# Design review of a minibinder against a Hydrogenophaga DUF4142 protein

The target was the DUF4142 domain-containing protein from Hydrogenophaga.

Target sequence: MKPAPILAAALLALCFTAGAQAQGNAGKLDFQPPDLPAELKGLQSLQQIGGACDMLFNRTTKTLSQAYFKSTDSARAGTVFGWMRDLSARRHALDTAGLTGMGIAPADIPVIQQAFRAPNMSPAGMERAFKFCDDLGDSVTVAVKQALDASEWADYQAQVSKRTLKALMDNSPAEKKAN

Starting binder sequence: MTKEEIYGKIGKKLFEVGQLEDPEDIVKGLKKVKKFAEEAYEEDKDIDPNLKTNIEVLQELIEEYEEELE

The two are predicted to dock like this:
Amino acid sequence: MKPAPILAAALLALCFTAGAQAQGNAGKLDFQPPDLPAELKGLQSLQQIGGACDMLFNRTTKTLSQAYFKSTDSARAGTVFGWMRDLSARRHALDTAGLTGMGIAPADIPVIQQAFRAPNMSPAGMERAFKFCDDLGDSVTVAVKQALDASEWADYQAQVSKRTLKALMDNSPAEKKAN
Amino acid sequence: MTKEEIYGKIGKKLFEVGQLEDPEDIVKGLKKVKKFAEEAYEEDKDIDPNLKTNIEVLQELIEEYEEELE
């Protein structure tokens, strides 16, 4: 019989048992992680998976901030702002779950980058990776909301807003050192 | 103004503040963004349930920068 080392079972076990307290309060969250797409199965730890999703979210945030800067229409810029908030919510969820705790370890970066290179990654595979990361962040967000009272949830949402506002400021195309 | 237009203008003003280097100028810029958001909230308090929260976050950011000036 093939054991069922399905990522969902492993994520649940790691989120509730192994070292969850060292990753903060998110280690006690009860959520159903999405199925890991084949293109990401080379990632061997929760930190690599969380780091991969955070890298995708960060890259997308930078792209959206550039699209915002080039926008001449306030309503369009506002729509882009909303998309940036959605990404901030997912990034905040990964941080809360301890998946991106101390940041992405330097040793994990090449492993994550290799997962995103051809032939392992394709345009269709990238769409699967984005959907997985969105679903992961959204699943954690649901679990956080269930674990928090109304006041704590309001504070959580304020941190998402703060992350969004700071991300826009930090990704400004202010002076760039040509040096 | 629509919700999208309000946040488009907030975002554009924050982008301009993000180009500033002097913390005093950043604080002044954040106060202008907060004033705009407050004016939009007073025109339509029901336009977006997050708008009041965003005003409060802007105030928190202002206070953080003001503390660094001391």
């Amino acid at each position: 019989m093939k054991p069922a080392p399905i990522l969902a079972a492993a994520l649940l076990a790691l989120c509730f048992t192994a070292g969850a307290q060292a990753q903060g309060n998110a280690g006690k969250l009860d959520f159903q992680p999405p199925d890991l797409p084949a293109e990401l199965k080379g990632l061997q730890s929760l930190q690599q998976i969380g780091g991969a999703c955070d890298m995708l979210f960060n890259r997308t945030t930078k792209t959206l901030s550039q699209a915002y800067f080039k926008s001449t229409d306030s309503a369009r810029a506002g729509t882009v702002f909303g998309w940036m908030r959605d990404l901030s919510a997912r990034r905040h969820a990964l941080d809360t779950a301890g998946l991106t705790g101390m940041g992405i370890a330097p040793a994990d970066i090449p492993v994550i980058q290799q997962a995103f290179r051809a032939p392992n990654m394709s345009p269709a595979g990238m769409e699967r990776a984005f959907k997985f990361c969105d679903d992961l962040g959204d699943s954690v967000t649901v679990a956080v909301k269930q674990a928090l009272d109304a006041s704590e949830w309001a504070d959580y949402q304020a941190q998402v807003s703060k992350r969004t506002l700071k991300a826009l400021m930090d990704n400004s195309p202010a002076e760039k050192k040509a040096n | 103004m629509t919700k999208e237009e309000i946040y488009g203008k907030i975002g554009k003003k924050l982008f301009e503040v993000g180009q500033l280097e002097d913390p005093e100028d950043i604080v002044k810029g954040l106060k202008k963004v907060k004033k705009f958001a407050e004016e939009a909230y007073e025109e339509d308090k029901d336009i977006d349930p997050n708008l009041k929260t965003n005003i409060e976050v802007l105030q928190e950011l202002i206070e953080e920068y003001e503390e660094e000036l001391e």

All structures and binding outcomes here were predicted by computation, and none was measured.

## Helices 1 and 2 around target Met169

Substituting binder Leu14 to Lys sent predicted binding sharply down. From helix 1, the leucine had rested against target Leu165, Leu168 and Met169, whereas the lysine variant could not be placed reliably on the target. The likely cause was the cost of burying a charge among nonpolar side chains. The starting design remained the current lead.

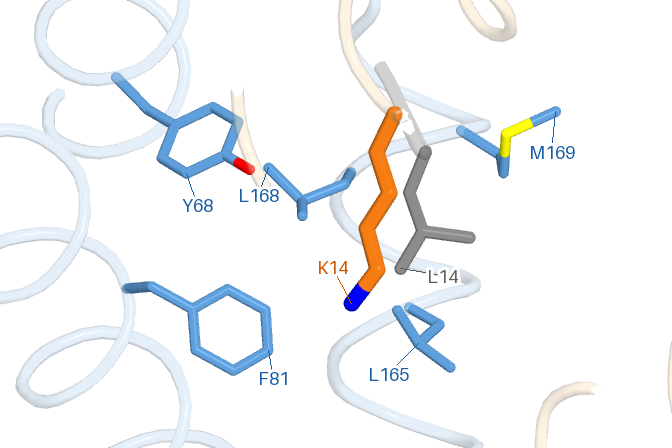
Binder Leu14 to Lys, with the old side chain in gray, the new one in orange, and target Tyr68, Phe81, Leu165, Leu168 and Met169 in blue. These views use one predicted model apiece and draw its polar contacts as dashes; the discussion ignores those that don't recur across predictions.

When Ile26 to Lys was introduced into the current lead, predicted binding improved. The isoleucine, on helix 2, had only grazed target Met169, and the lysine made no consistent target contact. Elsewhere, binder Lys12 gained a hydrogen bond to the backbone of target Ser71. A charged residue may suit this peripheral position, though its own contacts did not explain the gain. This variant became the current lead.

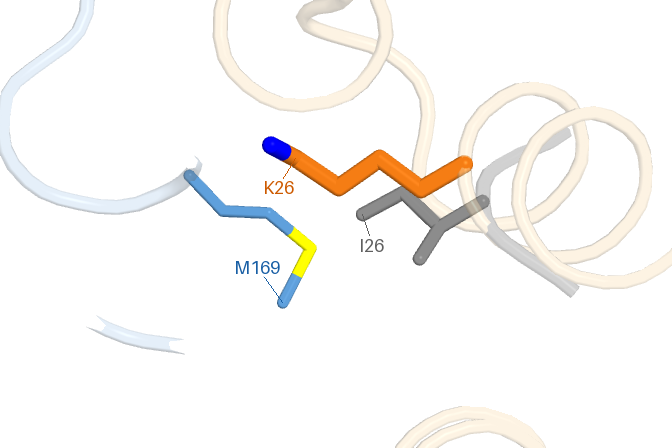
Binder Ile26 to Lys, shown with target Met169.

## Helix 1 against target Tyr68 and Ser74 through Gly78

In the binder's Gly8 to Val variant, modelled binding was far weaker than in the current lead. The glycine had lain in light contact with target Tyr68, Ser74, Ala77 and Gly78, and with valine no dependable binding arrangement emerged. Lacking a side chain, glycine probably allowed a close approach that branched valine obstructed.

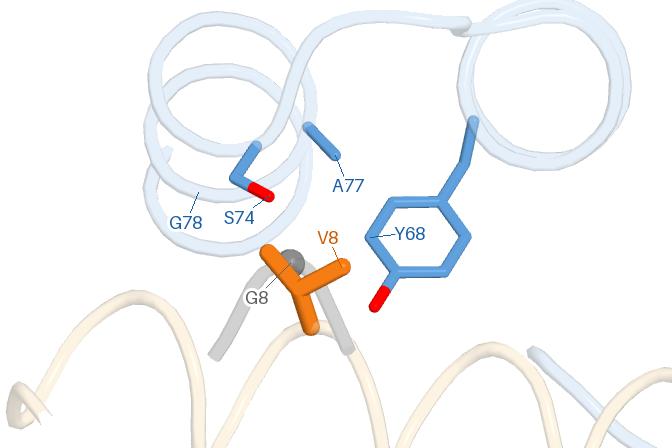
Binder Gly8 to Val, shown with target Tyr68, Ser74, Ala77 and Gly78.

Gly8 to Met in the current lead probably made a worse binder, according to the prediction. Methionine settled against target Ser74 and Ala77, but binder Glu4 lost contact with target Ala75 and Gly78, and binder Glu5 with target Ser74. The flexible side chain seemed to find room at the expense of the start of helix 1. Gly8 was retained.

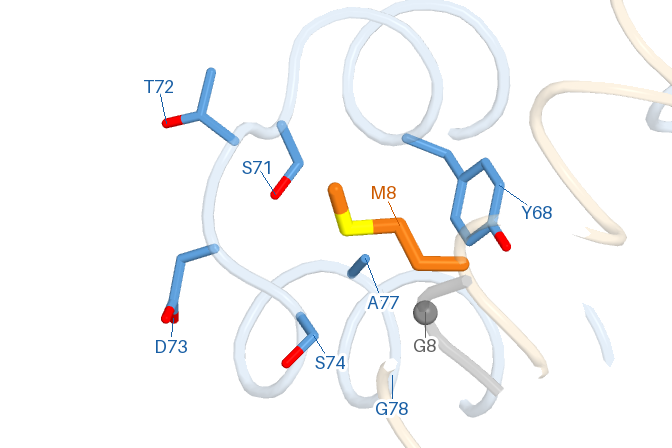
Binder Gly8 to Met, shown with target Tyr68, Ser71 through Ser74, Ala77 and Gly78.

## The target helix from Lys162 to Met169

With binder Leu61 to Lys, expected binding fell steeply. The leucine, on helix 3, had lain against target Lys162 and Lys166, presumably along their hydrocarbon stems. Its replacement only brushed target Met169, and the binder shifted. Binder Asn50, Thr53 and Asn54 picked up target Ser161, Lys162 and Leu165, respectively, while binder Leu14 lost target Leu165 and Leu168, and binder Glu5 lost target Ser74. Repulsion between the lysines may have driven the shift.

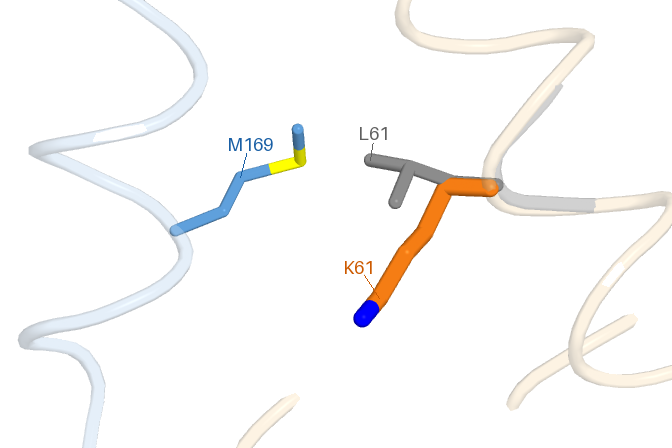
Binder Leu61 to Lys, shown with target Met169 and with the old binder laid onto the new pose.

When Leu30 to Phe was introduced into helix 2 of the current lead, computed binding declined greatly. Both side chains contacted target Met169. However, binder Leu14 lost target Leu165 and Met169, which binder Asn54 and Leu61 respectively gained, and binder Phe15 lost a backbone hydrogen bond to target Ser172. The larger ring plausibly disturbed the fit of its neighbors, and Leu30 stayed.

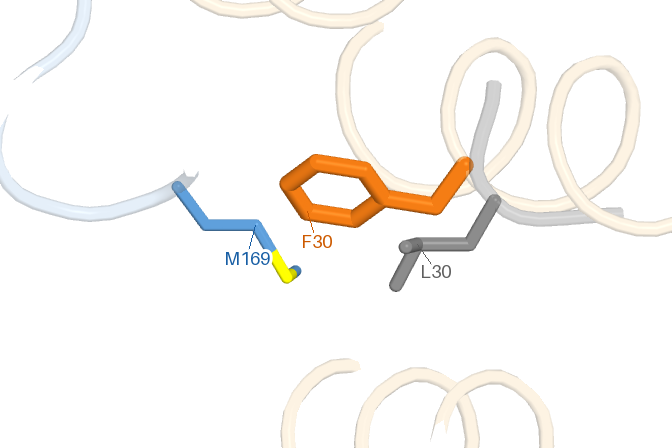
Binder Leu30 to Phe, shown with target Met169.

In the binder's Leu14 to Lys variant, now made with Lys26 present, predicted binding was much weaker than in the current lead. Leucine's contacts with target Leu165, Leu168 and Met169 again gave way to an uncertain placement. Lys26 evidently did not offset a charge in this hydrophobic patch.

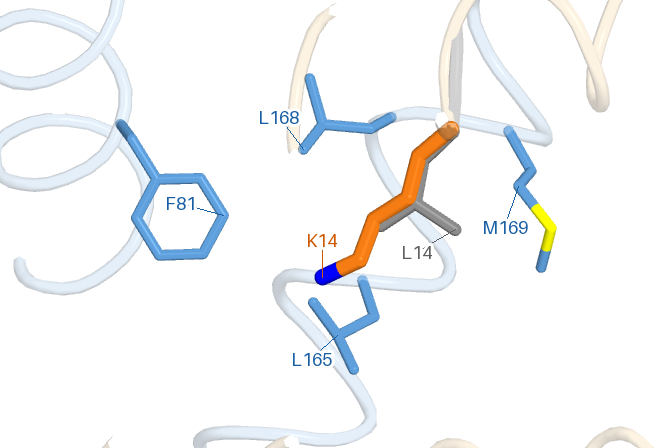
Binder Leu14 to Lys, laid onto the earlier design's pose, with target Phe81, Leu165, Leu168 and Met169.

## Helix 1 beside target Ala77 and Gly78

Gly8 to Gln in the current lead was predicted to give a far worse binder. Where glycine had skimmed target Tyr68, Ser74, Ala77 and Gly78, glutamine left no well-defined complex. Limited space would account for all three replacements here, with unbranched, nonpolar methionine perhaps the easiest to accommodate.

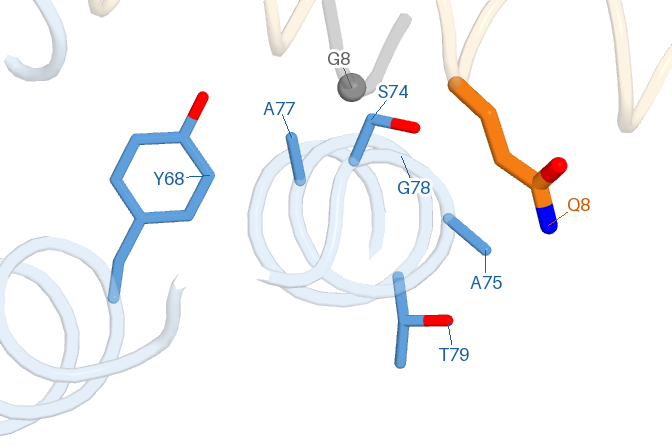
Binder Gly8 to Gln, shown with target Tyr68, Ser74, Ala75, Ala77, Gly78 and Thr79.

## Helix 3 around target Lys162

Substituting binder Leu61 to Ala brought predicted binding far down. Leucine had reached target Lys162 and Lys166, but the alanine variant had no reliable bound position. Since alanine adds no charge, this suggested that leucine's nonpolar bulk mattered in itself, beyond any repulsion in the lysine variant.

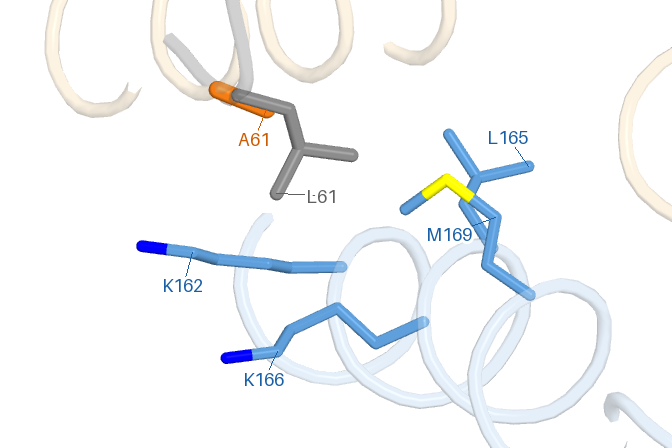
Binder Leu61 to Ala, laid onto the earlier design's pose, with target Lys162, Leu165, Lys166 and Met169.

When Glu64 to Asp was introduced into the current lead, modelled binding improved greatly. Both acids formed a salt bridge with target Lys162. On helix 1, binder Phe15 gained contacts with target Gln66 and Lys70, while binder Glu5 lost target Ser74 and binder Tyr7 lost a backbone hydrogen bond to target Tyr68. Aspartate is one methylene shorter and may have held the charge pair while letting the binder seat better. The variant, carrying Lys26 and Asp64, became the current lead.

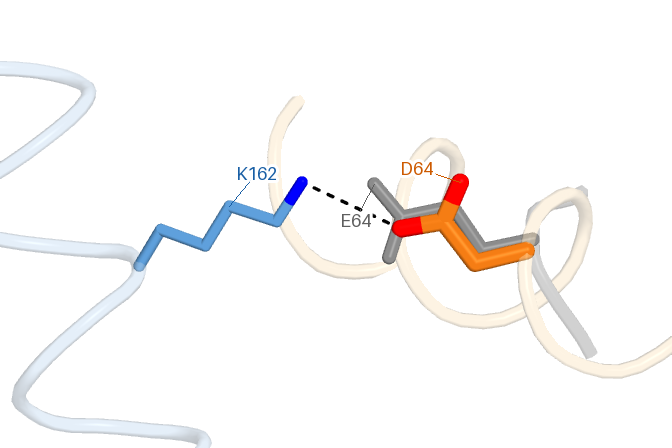
Binder Glu64 to Asp, shown with target Lys162.

In the binder's Val57 to Trp variant, computed binding was far weaker than in the current lead. Valine had nestled among target Ala158, Ser161, Lys162 and Leu165, and tryptophan yielded no trustworthy arrangement. Its double ring was probably too large for the space between the helices.

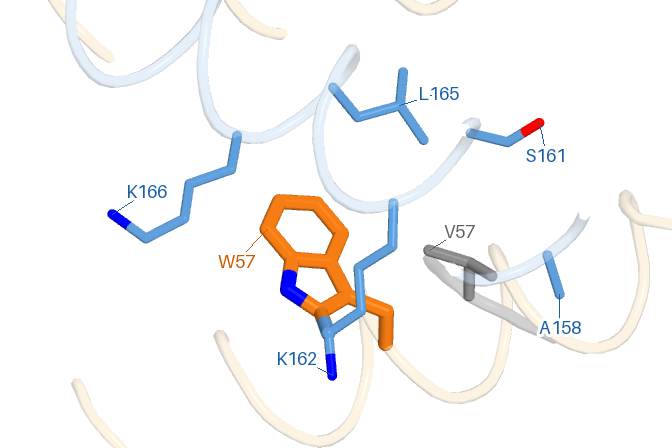
Binder Val57 to Trp, shown with target Ala158, Ser161, Lys162, Leu165 and Lys166.

Leu61 to Tyr in the current lead was expected to make a much worse binder. Leucine by then contacted target Leu165 as well as Lys162 and Lys166, while the tyrosine variant could not be positioned with confidence. Together with lysine and alanine, this pointed to a need for a medium-sized aliphatic side chain.

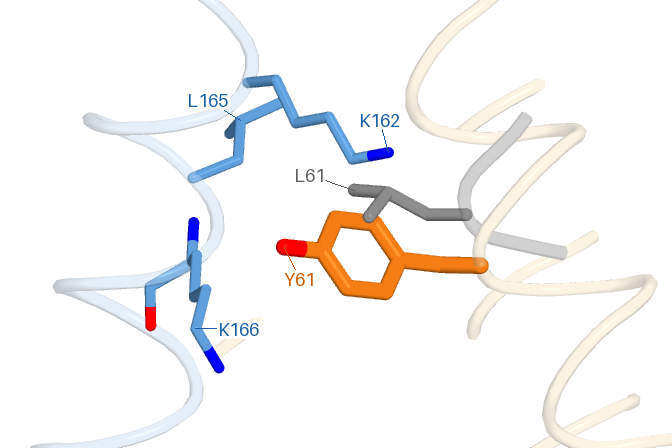
Binder Leu61 to Tyr, shown with target Lys162, Leu165 and Lys166.

## Helix 3 near target Arg85 and Ser161

With binder Asn50 to Ala, predicted binding went down. Asparagine had made glancing contact with target Arg85, alanine had no persistent partner, and binder Phe15 lost target Lys70. A polar amide may suit the arginine's surroundings better, although so light a contact explained little. Asn50 was kept.

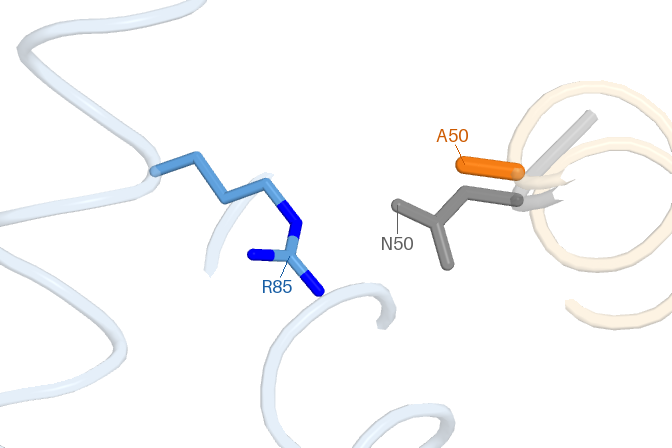
Binder Asn50 to Ala, shown with target Arg85.

When Asn54 to Asp was introduced into the current lead, predicted binding improved. Aspartate preserved asparagine's hydrogen bond to target Ser161 and added a salt bridge with target Arg85. The gain probably came from supplying a complementary charge with almost no change of shape. Asp54 joined Lys26 and Asp64 in the current lead.

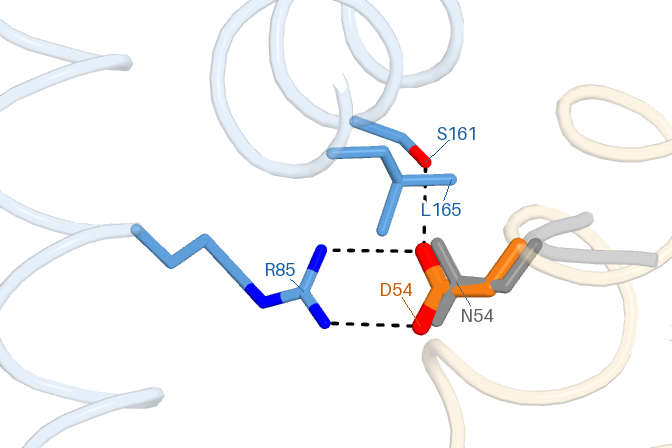
Binder Asn54 to Asp, shown with target Arg85, Ser161 and Leu165.

## Helix 1 and the target loop from Phe69 to Ser74

In the binder's Lys12 to Leu variant, modelled binding was about as strong as in the current lead. Lysine had leaned on target Ser71 and Thr72, whereas leucine met target Phe69 and Ser74. Binder Glu4 gained target Gly78, but binder Phe15 lost target Ser65 and binder Gln19 lost target Pro173. These exchanges appeared to cancel, and the substitution was not carried forward.

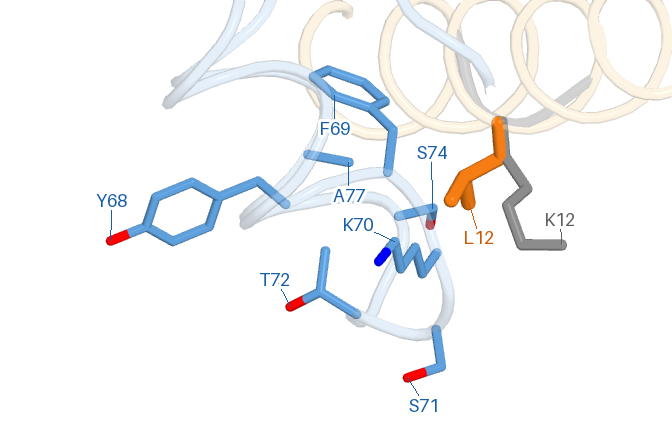
Binder Lys12 to Leu, shown with target Tyr68 through Thr72, Ser74 and Ala77.

## The interface as a whole

The best design combined Ile26 to Lys, Asn54 to Asp and Glu64 to Asp. Its complex was modelled with confidence, and its predicted binding was far better than that of the starting design.

Final binder sequence: MTKEEIYGKIGKKLFEVGQLEDPEDKVKGLKKVKKFAEEAYEEDKDIDPNLKTDIEVLQELIEDYEEELE

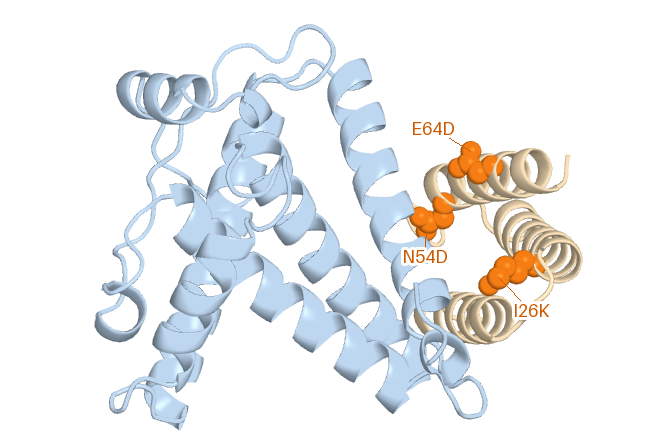
The whole final complex, with the target in pale blue, the binder in pale orange and the side chains that differ from the start as orange spheres.

The predictions favored a closely fitted aliphatic center, with binder Leu14, Leu30, Val57 and Leu61 against the target helix bearing Leu165 and Met169. Binder Tyr7 on target Phe81, binder Leu58 on target Leu165, and binder Phe15 near target Phe69 and Pro173 also lined the interface, though none was varied. Around this center, the preferred binder residues were aspartates at 54 and 64, paired with target Arg85 and Lys162, along with glycine at 8, asparagine at 50 and lysine at 26. Binder position 12 accepted lysine or leucine.

The binder changes that the predictions argued against were a larger side chain at 8, a positive charge at 14 or 61, an aromatic ring at 30, 57 or 61, and trimming 50 or 61 to alanine.